# An antibody interface on a diguanylate cyclase from *Shewanella polaris*

The most distinctive residue of the site was a glutamate on a helix, one of the few acidic side chains among lysines, histidines and nonpolar residues. It belonged to a diguanylate cyclase, an enzyme class that makes the bacterial messenger cyclic di-GMP; the sequence studied may be one domain of the protein. The binder was an antibody Fv. All structures and outcomes below were computed by a model; no assay measured binding, and whether any of these sequences binds is unknown.

Target sequence: MDFCLRSKQSITVVLLDLDFFKKVNDNYGHLAGDECLRNVSQLLQKYFKRDIDIAARYSGEEFLLILPLSNILHIEHHLDGFRETLSQLTFTSPEDKQSFNVTVSIGVITAKADYEAELDK

Starting sequence: VH: EVQLVESGGGLVQPGGSLRLSCAASGFEDYISVDHWVRQAPGKGLEWVASIHILLDLTSYADSVKGRFTISADTSKNTAYLQMNSLRAEDTAVYYCARLSKDPDEDPSKGSGRYYWGQGTLVTVSS VL: DIQMTQSPSSLSASVGDRVTITCRASQSINNYLAWYQQKPGKAPKLLIYSASNLESGVPSRFSGSRSGTDFTLTISSLQPEDFATYYCQQSKNLTPVTFGQGTKVEIK

The two are predicted to dock like this:
Amino acid sequence: MDFCLRSKQSITVVLLDLDFFKKVNDNYGHLAGDECLRNVSQLLQKYFKRDIDIAARYSGEEFLLILPLSNILHIEHHLDGFRETLSQLTFTSPEDKQSFNVTVSIGVITAKADYEAELDK
Amino acid sequence: EVQLVESGGGLVQPGGSLRLSCAASGFEDYISVDHWVRQAPGKGLEWVASIHILLDLTSYADSVKGRFTISADTSKNTAYLQMNSLRAEDTAVYYCARLSKDPDEDPSKGSGRYYWGQGTLVTVSS
Amino acid sequence: DIQMTQSPSSLSASVGDRVTITCRASQSINNYLAWYQQKPGKAPKLLIYSASNLESGVPSRFSGSRSGTDFTLTISSLQPEDFATYYCQQSKNLTPVTFGQGTKVEIK
């Protein structure tokens, strides 16, 4: 937060939520759900790979991105690329060998660099 | 330059084994999916197996499940198809095909590109 | 798996004819559809990617279009080098990818 002050750049926070993830666990088992989350994390790291980028699992089916010194068009391109890549995958349940797909809902909040950070992380 | 080169084809007896290789160059830092696609003499293109290079997600055609194994060695930028318990109906030209995406490229320019190797002939006969 | 139904399985045409080949996807694949040309003894050659985009070096007589789950490859004026087999391929699902059955374009 403090790093972005006076830089004319934004900090962007992204929340990603896997659509219908409870149905994945219910229909295909928790091992399949866990592998899916692991694969989603690997893809996020490939798309958001700067040393200052933070990608973390926020809850059971949610991921948080904190992207300092960010250009919104650049972020939108990477999020679109990530969403496209994920949509093209088919996952296989290790328990019953059934195939399934996942999609993601994405929320984006951009904060301007003209403010001082009020919270220590 | 981007290249895919298949190798490892040849003549083998029924019940035998072969290992096909698909050496890739120019795909560093890309998100890639490798496919093996075969074509029997006079027939169409038949998908055989796929591997997502980053995620190690594999899938197989029903006709080869339990006999063929797809794998990748990212340190050598090479995908493999281990073919066991070969049958006469496995006789085909085997192509490797790779879809690669640059995660930094603007996706509005397209969703990655497919690259094909030249193919390698596998003949299964007595 | 996404099934691709390609038609016709073969056609006969003369040089200069307009040729149309279709593929139907079993579910929505957006624009994740490629068209290939294959000549005997050769690897498939990419013609069209993303349903309608012409690959570099491919003659402008080739075009692709989409209407819902129906995709069309058109050759506006068939040339002698265009007698080949054509395949569609979906890439909406990459594991696995699937192909149409092929369309052989023969000289009349």
């Amino acid at each position: 937060m403090d790093f972005c002050l006076r830089s004319k750049q934004s900090i962007t926070v992204v929340l990603l939520d896997l659509d219908f993830f409870k149905k994945v666990n219910d229909n295909y088992g928790h091992l399949a759900g866990d592998e899916c989350l692991r694969n989603v994390s690997q893809l996020l790291q490939k798309y958001f790979k700067r040393d200052i980028d933070i990608a973390a699992r926020y809850s059971g089916e949610e991921f948080l991105l904190i992207l300092p010194l960010s250009n919104i068009l650049h972020i939108e391109h990477h999020l679109d690329g990530f969403r496209e890549t994920l949509s093209q995958l088919t996952f296989t349940s290790p328990e019953d060998k059934q195939s399934f797909n996942v999609t993601v809902s994405i929320g984006v909040i951009t904060a301007k660099a003209d403010y001082e950070a009020e919270l220590d992380k | 330059e981007v290249q895919l080169v298949e190798s490892g084809g040849g003549l083998v007896q029924p019940g035998g084994s072969l290992r096909l290789s698909c050496a890739a160059s120019g795909f560093e830092d890309y998100i890639s999916v490798d496919h093996w696609v075969r074509q029997a003499p006079g027939k169409g293109l038949e998908w055989v197996a796929s591997i997502h290079i980053l995620l190690d997600l594999t899938s197989y055609a029903d006709s080869v499940k339990g006999r063929f194994t797809i794998s990748a060695d990212t340190s050598k930028n090479t995908a493999y198809l281990q073919m066991n318990s070969l049958r006469a109906e496995d006789t085909a030209v085997y192509y490797c095909a790779r879809l690669s995406k640059d995660p930094d490229e603007d996706p509005s320019k397209g969703s990655g590109r497919y690259y094909w190797g030249q193919g390698t002939l596998v003949t299964v006969s007595s | 798996d996404i099934q691709m139904t390609q038609s016709p399985s073969s056609l006969s045409a003369s040089v200069g004819d307009r040729v149309t080949i279709t593929c139907r996807a079993s579910q929505s694949i957006n624009n994740y559809l490629a068209w290939y040309q294959q000549k005997p003894g050769k690897a498939p050659k990419l013609l069209i990617y993303s349903a309608s985009n012409l690959e570099s070096g491919v003659p402008s007589r080739f075009s692709g279009s989409r209407s819902g789950t129906d995709f069309t490859l058109t050759i506006s004026s068939l040339q002698p080098e265009d007698f080949a087999t054509y395949y569609c391929q979906q890439s909406k699902n990459l594991t696995p990818v699937t192909f149409g059955q092929g369309t052989k374009v023969e000289i009349k």

Binder residues carry the prefix H: or L: and are numbered sequentially along each chain; residues without a prefix belong to the target.

## The site and its first contacts

The glutamate was E84. In the starting model it formed a salt bridge with H:K101 and a hydrogen bond with L:Y32. Nearby, H:L55 and H:L57 covered a nonpolar area including L43, L89 and F91, H:I31 lay on K46 and Y47, and the third heavy-chain loop reached H77 and H78.

The first variant combined the mutations H:I31->V, H:D106->S, H:P107->Y and L:L94->P. It was predicted to be strongly damaging, and the parent sequence was kept. In the parent, H:I31 rested on K46 and Y47, H:D106 on H77, H:P107 on H77 and D80, and L:L94 on Q88, which it also met backbone to backbone. The model gave no reliable placement for the variant. Tyrosine is much bulkier than proline and may have crowded the surface at H77, but the four mutations cannot be separated.

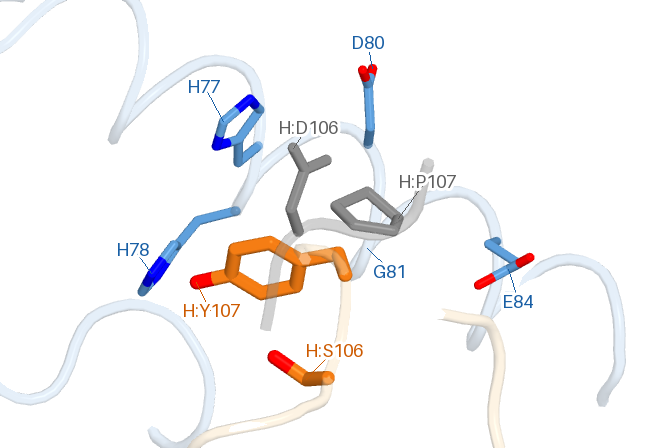
Close-up of H:P107->Y and H:D106->S, laid onto the earlier pose, with the old side chains gray, the new ones orange and the target's H77, H78, D80, G81 and E84 blue. These views use one predicted model apiece and draw its polar contacts as dashes; the text counts only contacts that most of the models share.

The next variant carried H:H52->F and L:N93->S. It was computed to be favorable, scoring above its parent, and both mutations were carried forward. H:H52 had touched L89; phenylalanine covered both L89 and T85. L:N93 had hydrogen-bonded to T90, whereas serine only grazed Q88 and T90, and the salt bridge between H:D104 and K49 disappeared. The larger nonpolar ring probably suited L89 better than histidine did, although the serine changed alongside it.

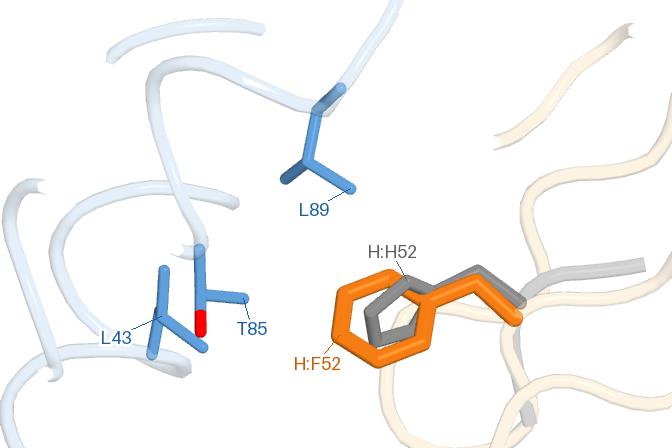
Close-up of H:H52->F, with the target's L43, T85 and L89.

Then came H:Y30->L with H:K109->E. Predicted affinity was essentially unchanged, and the parent sequence was retained. Residue 30 stood at the margin of K46 with either side chain, and residue 109 had no steady contact. Elsewhere, H:D29 lost its salt bridge with K46 and H:K101 exchanged a hydrogen bond to T85 for packing, while H:D104 regained K49 and the backbone of H:P103 bonded to H78. These mixed changes may have offset one another.

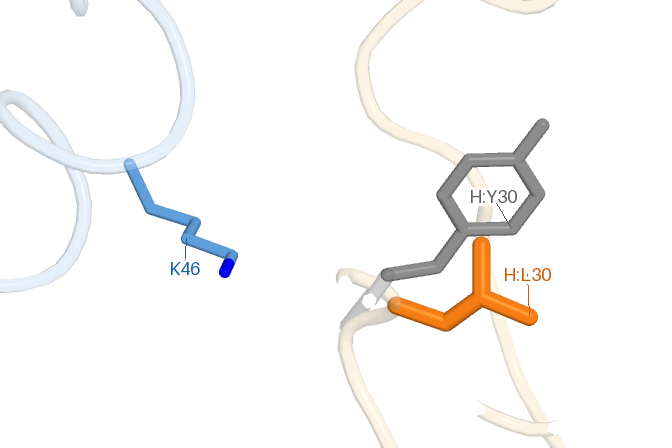
Close-up of H:Y30->L, with the target's K46.

## Around H78, E84 and Q88

A four-mutation variant joined H:F52->V, H:E105->Y, L:Y32->V and L:K92->M. It scored far below the parent sequence, which stayed in place. H:F52 had covered T85 and L89, and L:Y32 had both packed against E84 and hydrogen-bonded to it; H:E105 and L:K92 had been marginal, near H77 and near S87 and Q88. No dependable pose emerged. Both valines were smaller and lacked an aromatic ring, a likely handicap at the two main contacts, though the group was tested only as a whole.

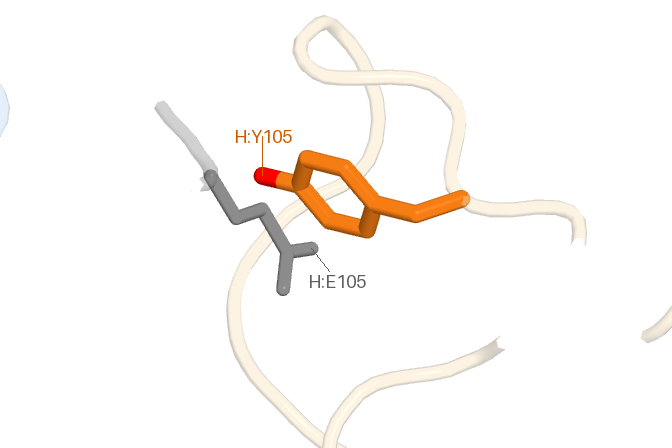
Close-up of H:E105->Y, laid onto the earlier pose, with no target residue close enough to be drawn.

H:D104->Y and L:S91->Y were tested together. The pair was predicted to be tolerated, with no clear gain, and was not adopted. H:D104 had hydrogen-bonded to H78; tyrosine packed on that histidine instead. L:S91 met Q88 through its own backbone, and L:Y91 did the same, which may be why the larger side chain mattered little there.

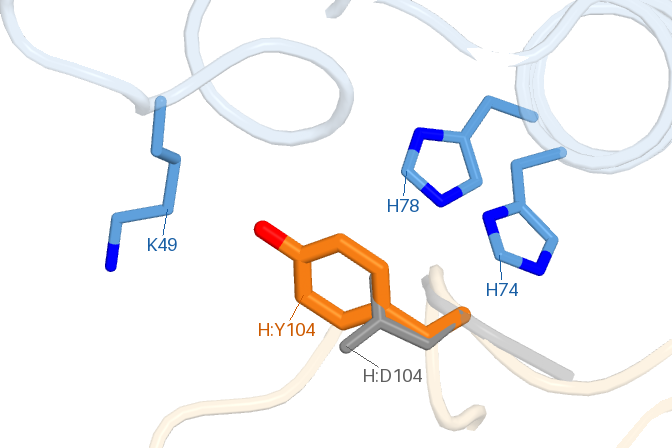
Close-up of H:D104->Y, with the target's K49, H74 and H78.

The following variant contained H:L54->I, H:D104->P, L:Y32->W and L:L94->P. It was computed to be highly unfavorable, so the parent sequence remained. These mutations touched four contacts at once: H:L54 on L43 and K46, H:D104 with H78, L:Y32 with E84, and L:L94 with Q88. The model did not settle on a trustworthy arrangement. Tryptophan keeps an aromatic ring but lacks tyrosine's hydroxyl, so the polar link to E84 may have suffered; the other three mutations could equally have contributed.

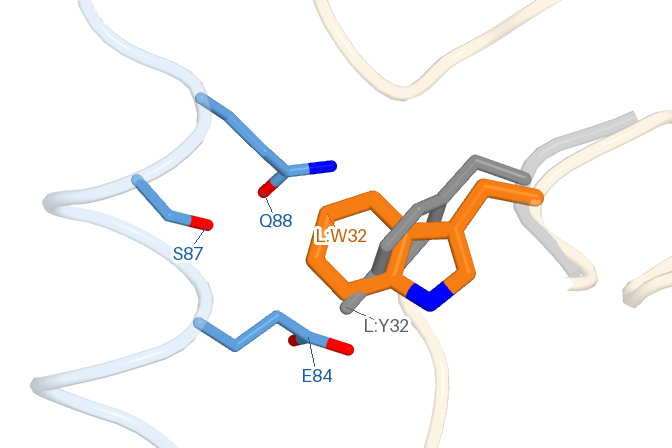
Close-up of L:Y32->W, laid onto the earlier pose, with the target's E84, S87 and Q88.

## K46, Y47 and the nonpolar strand

H:D29->K and L:S93->D formed the next variant. By the score it was greatly inferior, and neither mutation was kept. H:D29 had met K46 through a salt bridge and a backbone hydrogen bond, while L:S93 lay only at the fringe of Q88 and T90. Confidence in the pose was lost. Lysine would have set one positive charge against another at K46, a plausible cause that the accompanying aspartate leaves unproven.

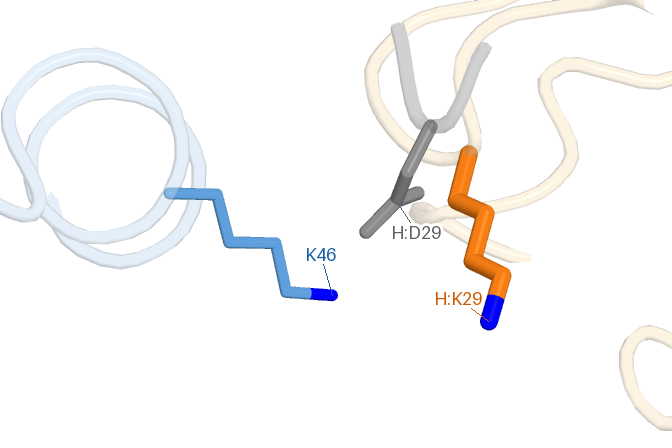
Close-up of H:D29->K, with the target's K46.

Four heavy-chain mutations followed: H:I31->Y, H:L57->K, H:K101->H and H:D104->Q. Together they were predicted to be severely damaging, and the parent sequence was preserved. H:I31 had packed on K46 and Y47, H:L57 on F91, H:K101 had bridged to E84 and hydrogen-bonded to T85 and Q88, and H:D104 had reached H78. None of these contacts could be placed reliably afterward. A charged lysine facing F91 was probably a poor exchange for leucine, but its share of the loss is unknown.

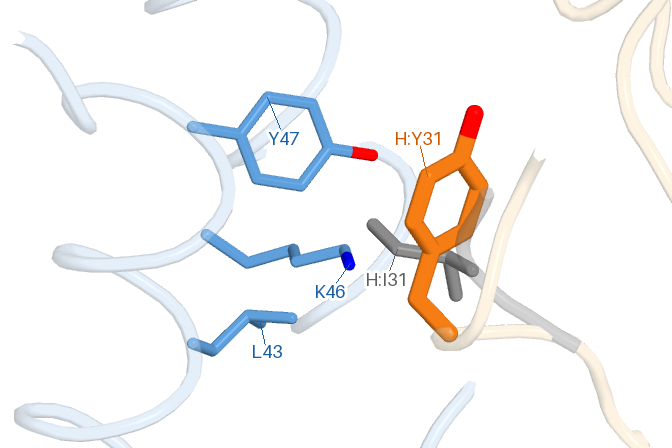
Close-up of H:I31->Y, laid onto the earlier pose, with the target's L43, K46 and Y47.

The variant with H:L54->E and L:Y32->A came next. Its predicted affinity was much lower, and the parent sequence stood. Here the altered contacts were visible. H:E54 still lay on K46 but no longer on L43, and L:A32 had no steady contact where tyrosine had met E84. The salt bridge between H:K101 and E84 also vanished, despite a new backbone hydrogen bond from H:P103 to H78. Alanine is probably too small to replace tyrosine at E84, though the glutamate may have done harm as well.

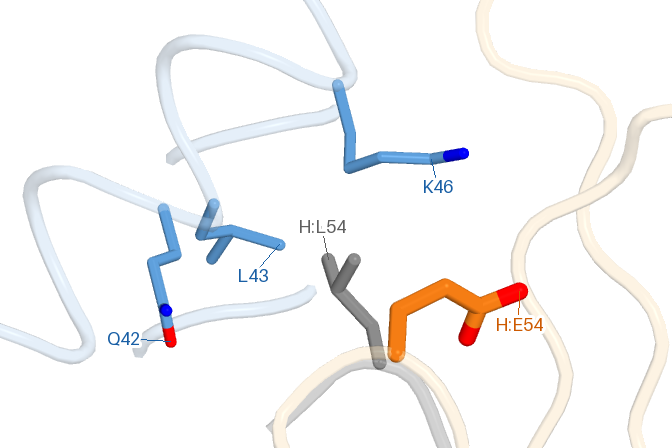
Close-up of H:L54->E, with the target's Q42, L43 and K46.

## The margins and the N39 to L43 stretch

H:Y30->L and H:K109->E returned, now joined by L:N30->G and L:V97->T. This variant scored above the parent sequence, and all four mutations were carried forward. H:L30 again sat at the edge of K46, and the other three positions had no steady contact before or after. H:K101 packed on T85 instead of hydrogen-bonding to it, H:P103 gained its backbone bond to H78, and H:D29 lost its salt bridge with K46. The heavy-chain pair alone had made no clear difference, so the gain appeared only with the light-chain pair added; the contacts do not explain it.

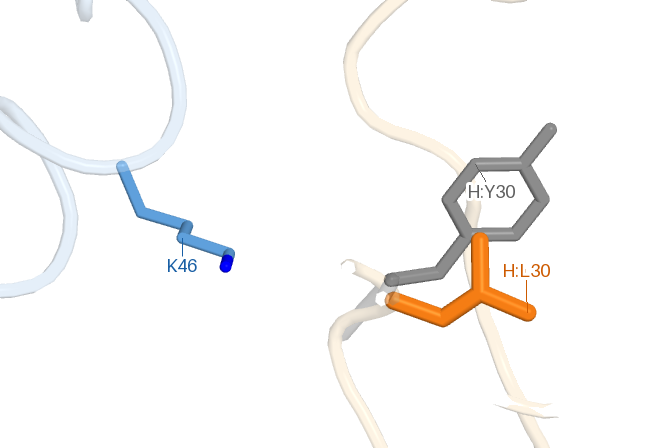
Close-up of H:Y30->L, with the target's K46.

On this new parent, H:L55->F, H:P103->Y, H:D106->N and L:Y32->N were combined. The variant was predicted to be markedly damaging and was set aside. H:F55 spread over N39, L43, L89 and F91, where leucine had covered N39 and Q42. Other contacts thinned: H:Y103 left Y47 for K49 and H78 and lost its backbone bond, H:N106 only skimmed H77, and L:N32 no longer hydrogen-bonded to E84. H:D104 also released H78. Asparagine lacks tyrosine's aromatic ring, which may partly account for the weaker hold on E84.

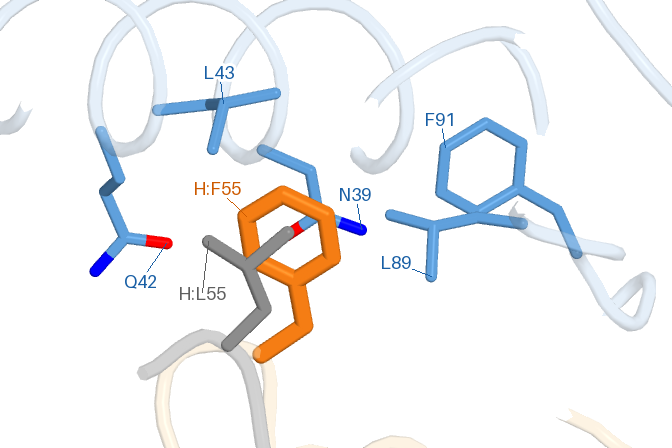
Close-up of H:L55->F, with the target's N39, Q42, L43, L89 and F91.

H:L54->F and H:L55->Y were then introduced as neighbors. They were computed to be very unfavorable, and the parent leucines were kept. H:L54 had packed on L43 and K46, and H:L55 on N39 and Q42; the variant yielded no pose that could be relied on. Two larger aromatic side chains in succession may have been too bulky here, but neither was tested alone.

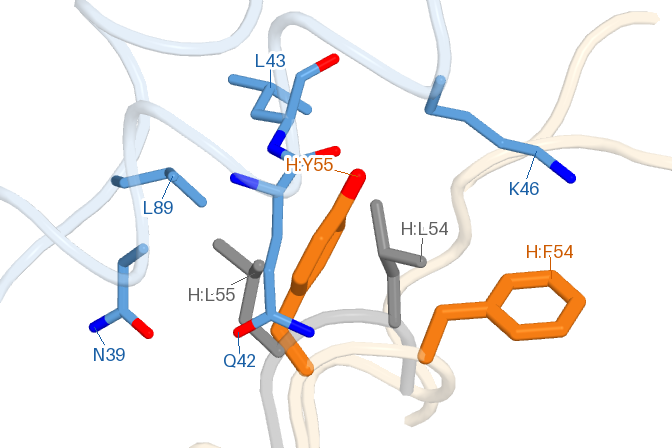
Close-up of H:L55->Y and H:L54->F, laid onto the earlier pose, with the target's N39, Q42, L43, K46 and L89.

## L89 and the surroundings of E84

H:D29->Y and H:F52->R made up the next variant. It ranked far below the parent sequence by the score and was not retained. H:D29 had by then only a slight contact with K46, whereas H:F52 covered T85 and L89. The predicted placement was again unreliable. Arginine put a charge where a nonpolar ring had met L89, a likely mismatch, though H:Y29 may have added to it.

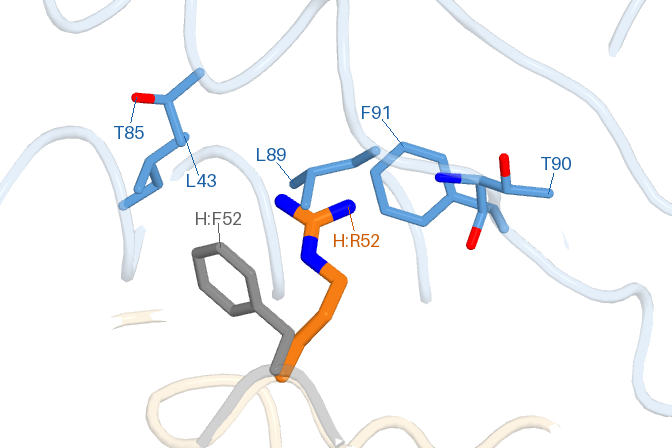
Close-up of H:F52->R, laid onto the earlier pose, with the target's L43, T85, L89, T90 and F91.

Finally, H:V33->T was paired with H:S108->I. The pair was predicted to be neutral, and the parent sequence was left unchanged. Neither original residue had a steady contact, and H:I108 came only marginally near E84. H:K101 returned to hydrogen-bonding with T85 instead of packing on it, and H:D104 lost H78. The small direct role of both positions probably explains the flat result.

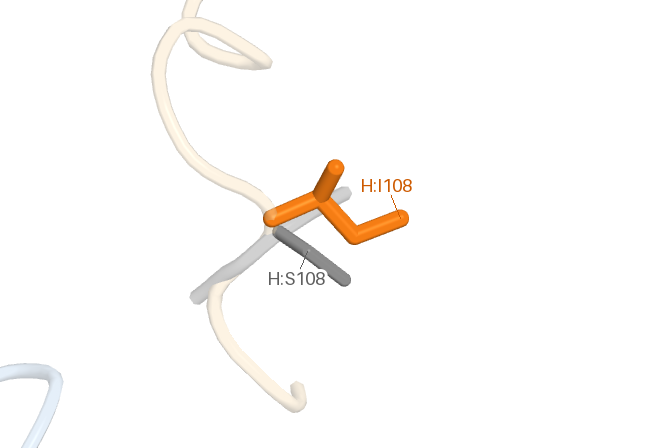
Close-up of H:S108->I, with no target residue close enough to be drawn.

The best sequence overall was therefore the one with H:H52->F, L:N93->S, H:Y30->L, H:K109->E, L:N30->G and L:V97->T, predicted to be far superior to the start.

Final sequence: VH: EVQLVESGGGLVQPGGSLRLSCAASGFEDLISVDHWVRQAPGKGLEWVASIFILLDLTSYADSVKGRFTISADTSKNTAYLQMNSLRAEDTAVYYCARLSKDPDEDPSEGSGRYYWGQGTLVTVSS VL: DIQMTQSPSSLSASVGDRVTITCRASQSIGNYLAWYQQKPGKAPKLLIYSASNLESGVPSRFSGSRSGTDFTLTISSLQPEDFATYYCQQSKSLTPTTFGQGTKVEIK

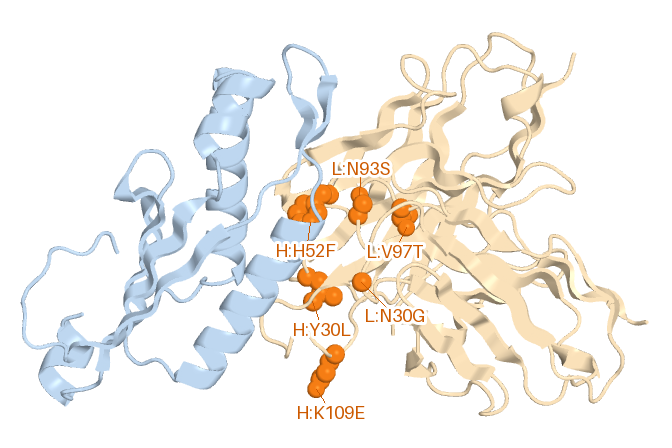
The whole final complex, with the target pale blue, the binder pale orange and the side chains that differ from the start shown as orange spheres.

## What this target wanted from a binder

The predictions favored a nonpolar heavy-chain surface flanked by a few polar anchors. At H:52, phenylalanine against T85 and L89 accompanied a gain, while valine and arginine appeared only in losing groups. Leucines at H:54, H:55 and H:57 served L43, the N39 and Q42 stretch, and L89 with F91; every replacement tried there fell in a losing variant, including larger aromatics and charged residues.

E84 was best served by tyrosine at L:32 together with lysine at H:101. Valine, tryptophan, alanine and asparagine at L:32 all accompanied large predicted losses, always with other mutations, so the case for tyrosine is consistent but not isolated. Proline at L:94, beside Q88, is likewise best avoided, with the same doubt. At K46, a positive charge at H:29 looked unwise, yet the salt bridge from H:D29 was dispensable. H:104 accepted tyrosine near H78, but proline and glutamine occurred only in losing groups. Positions with little contact, such as H:30, H:33, H:108 and H:109, tolerated change, and the unexplained gain with L:30 and L:97 suggests that residues outside the interface also deserve testing.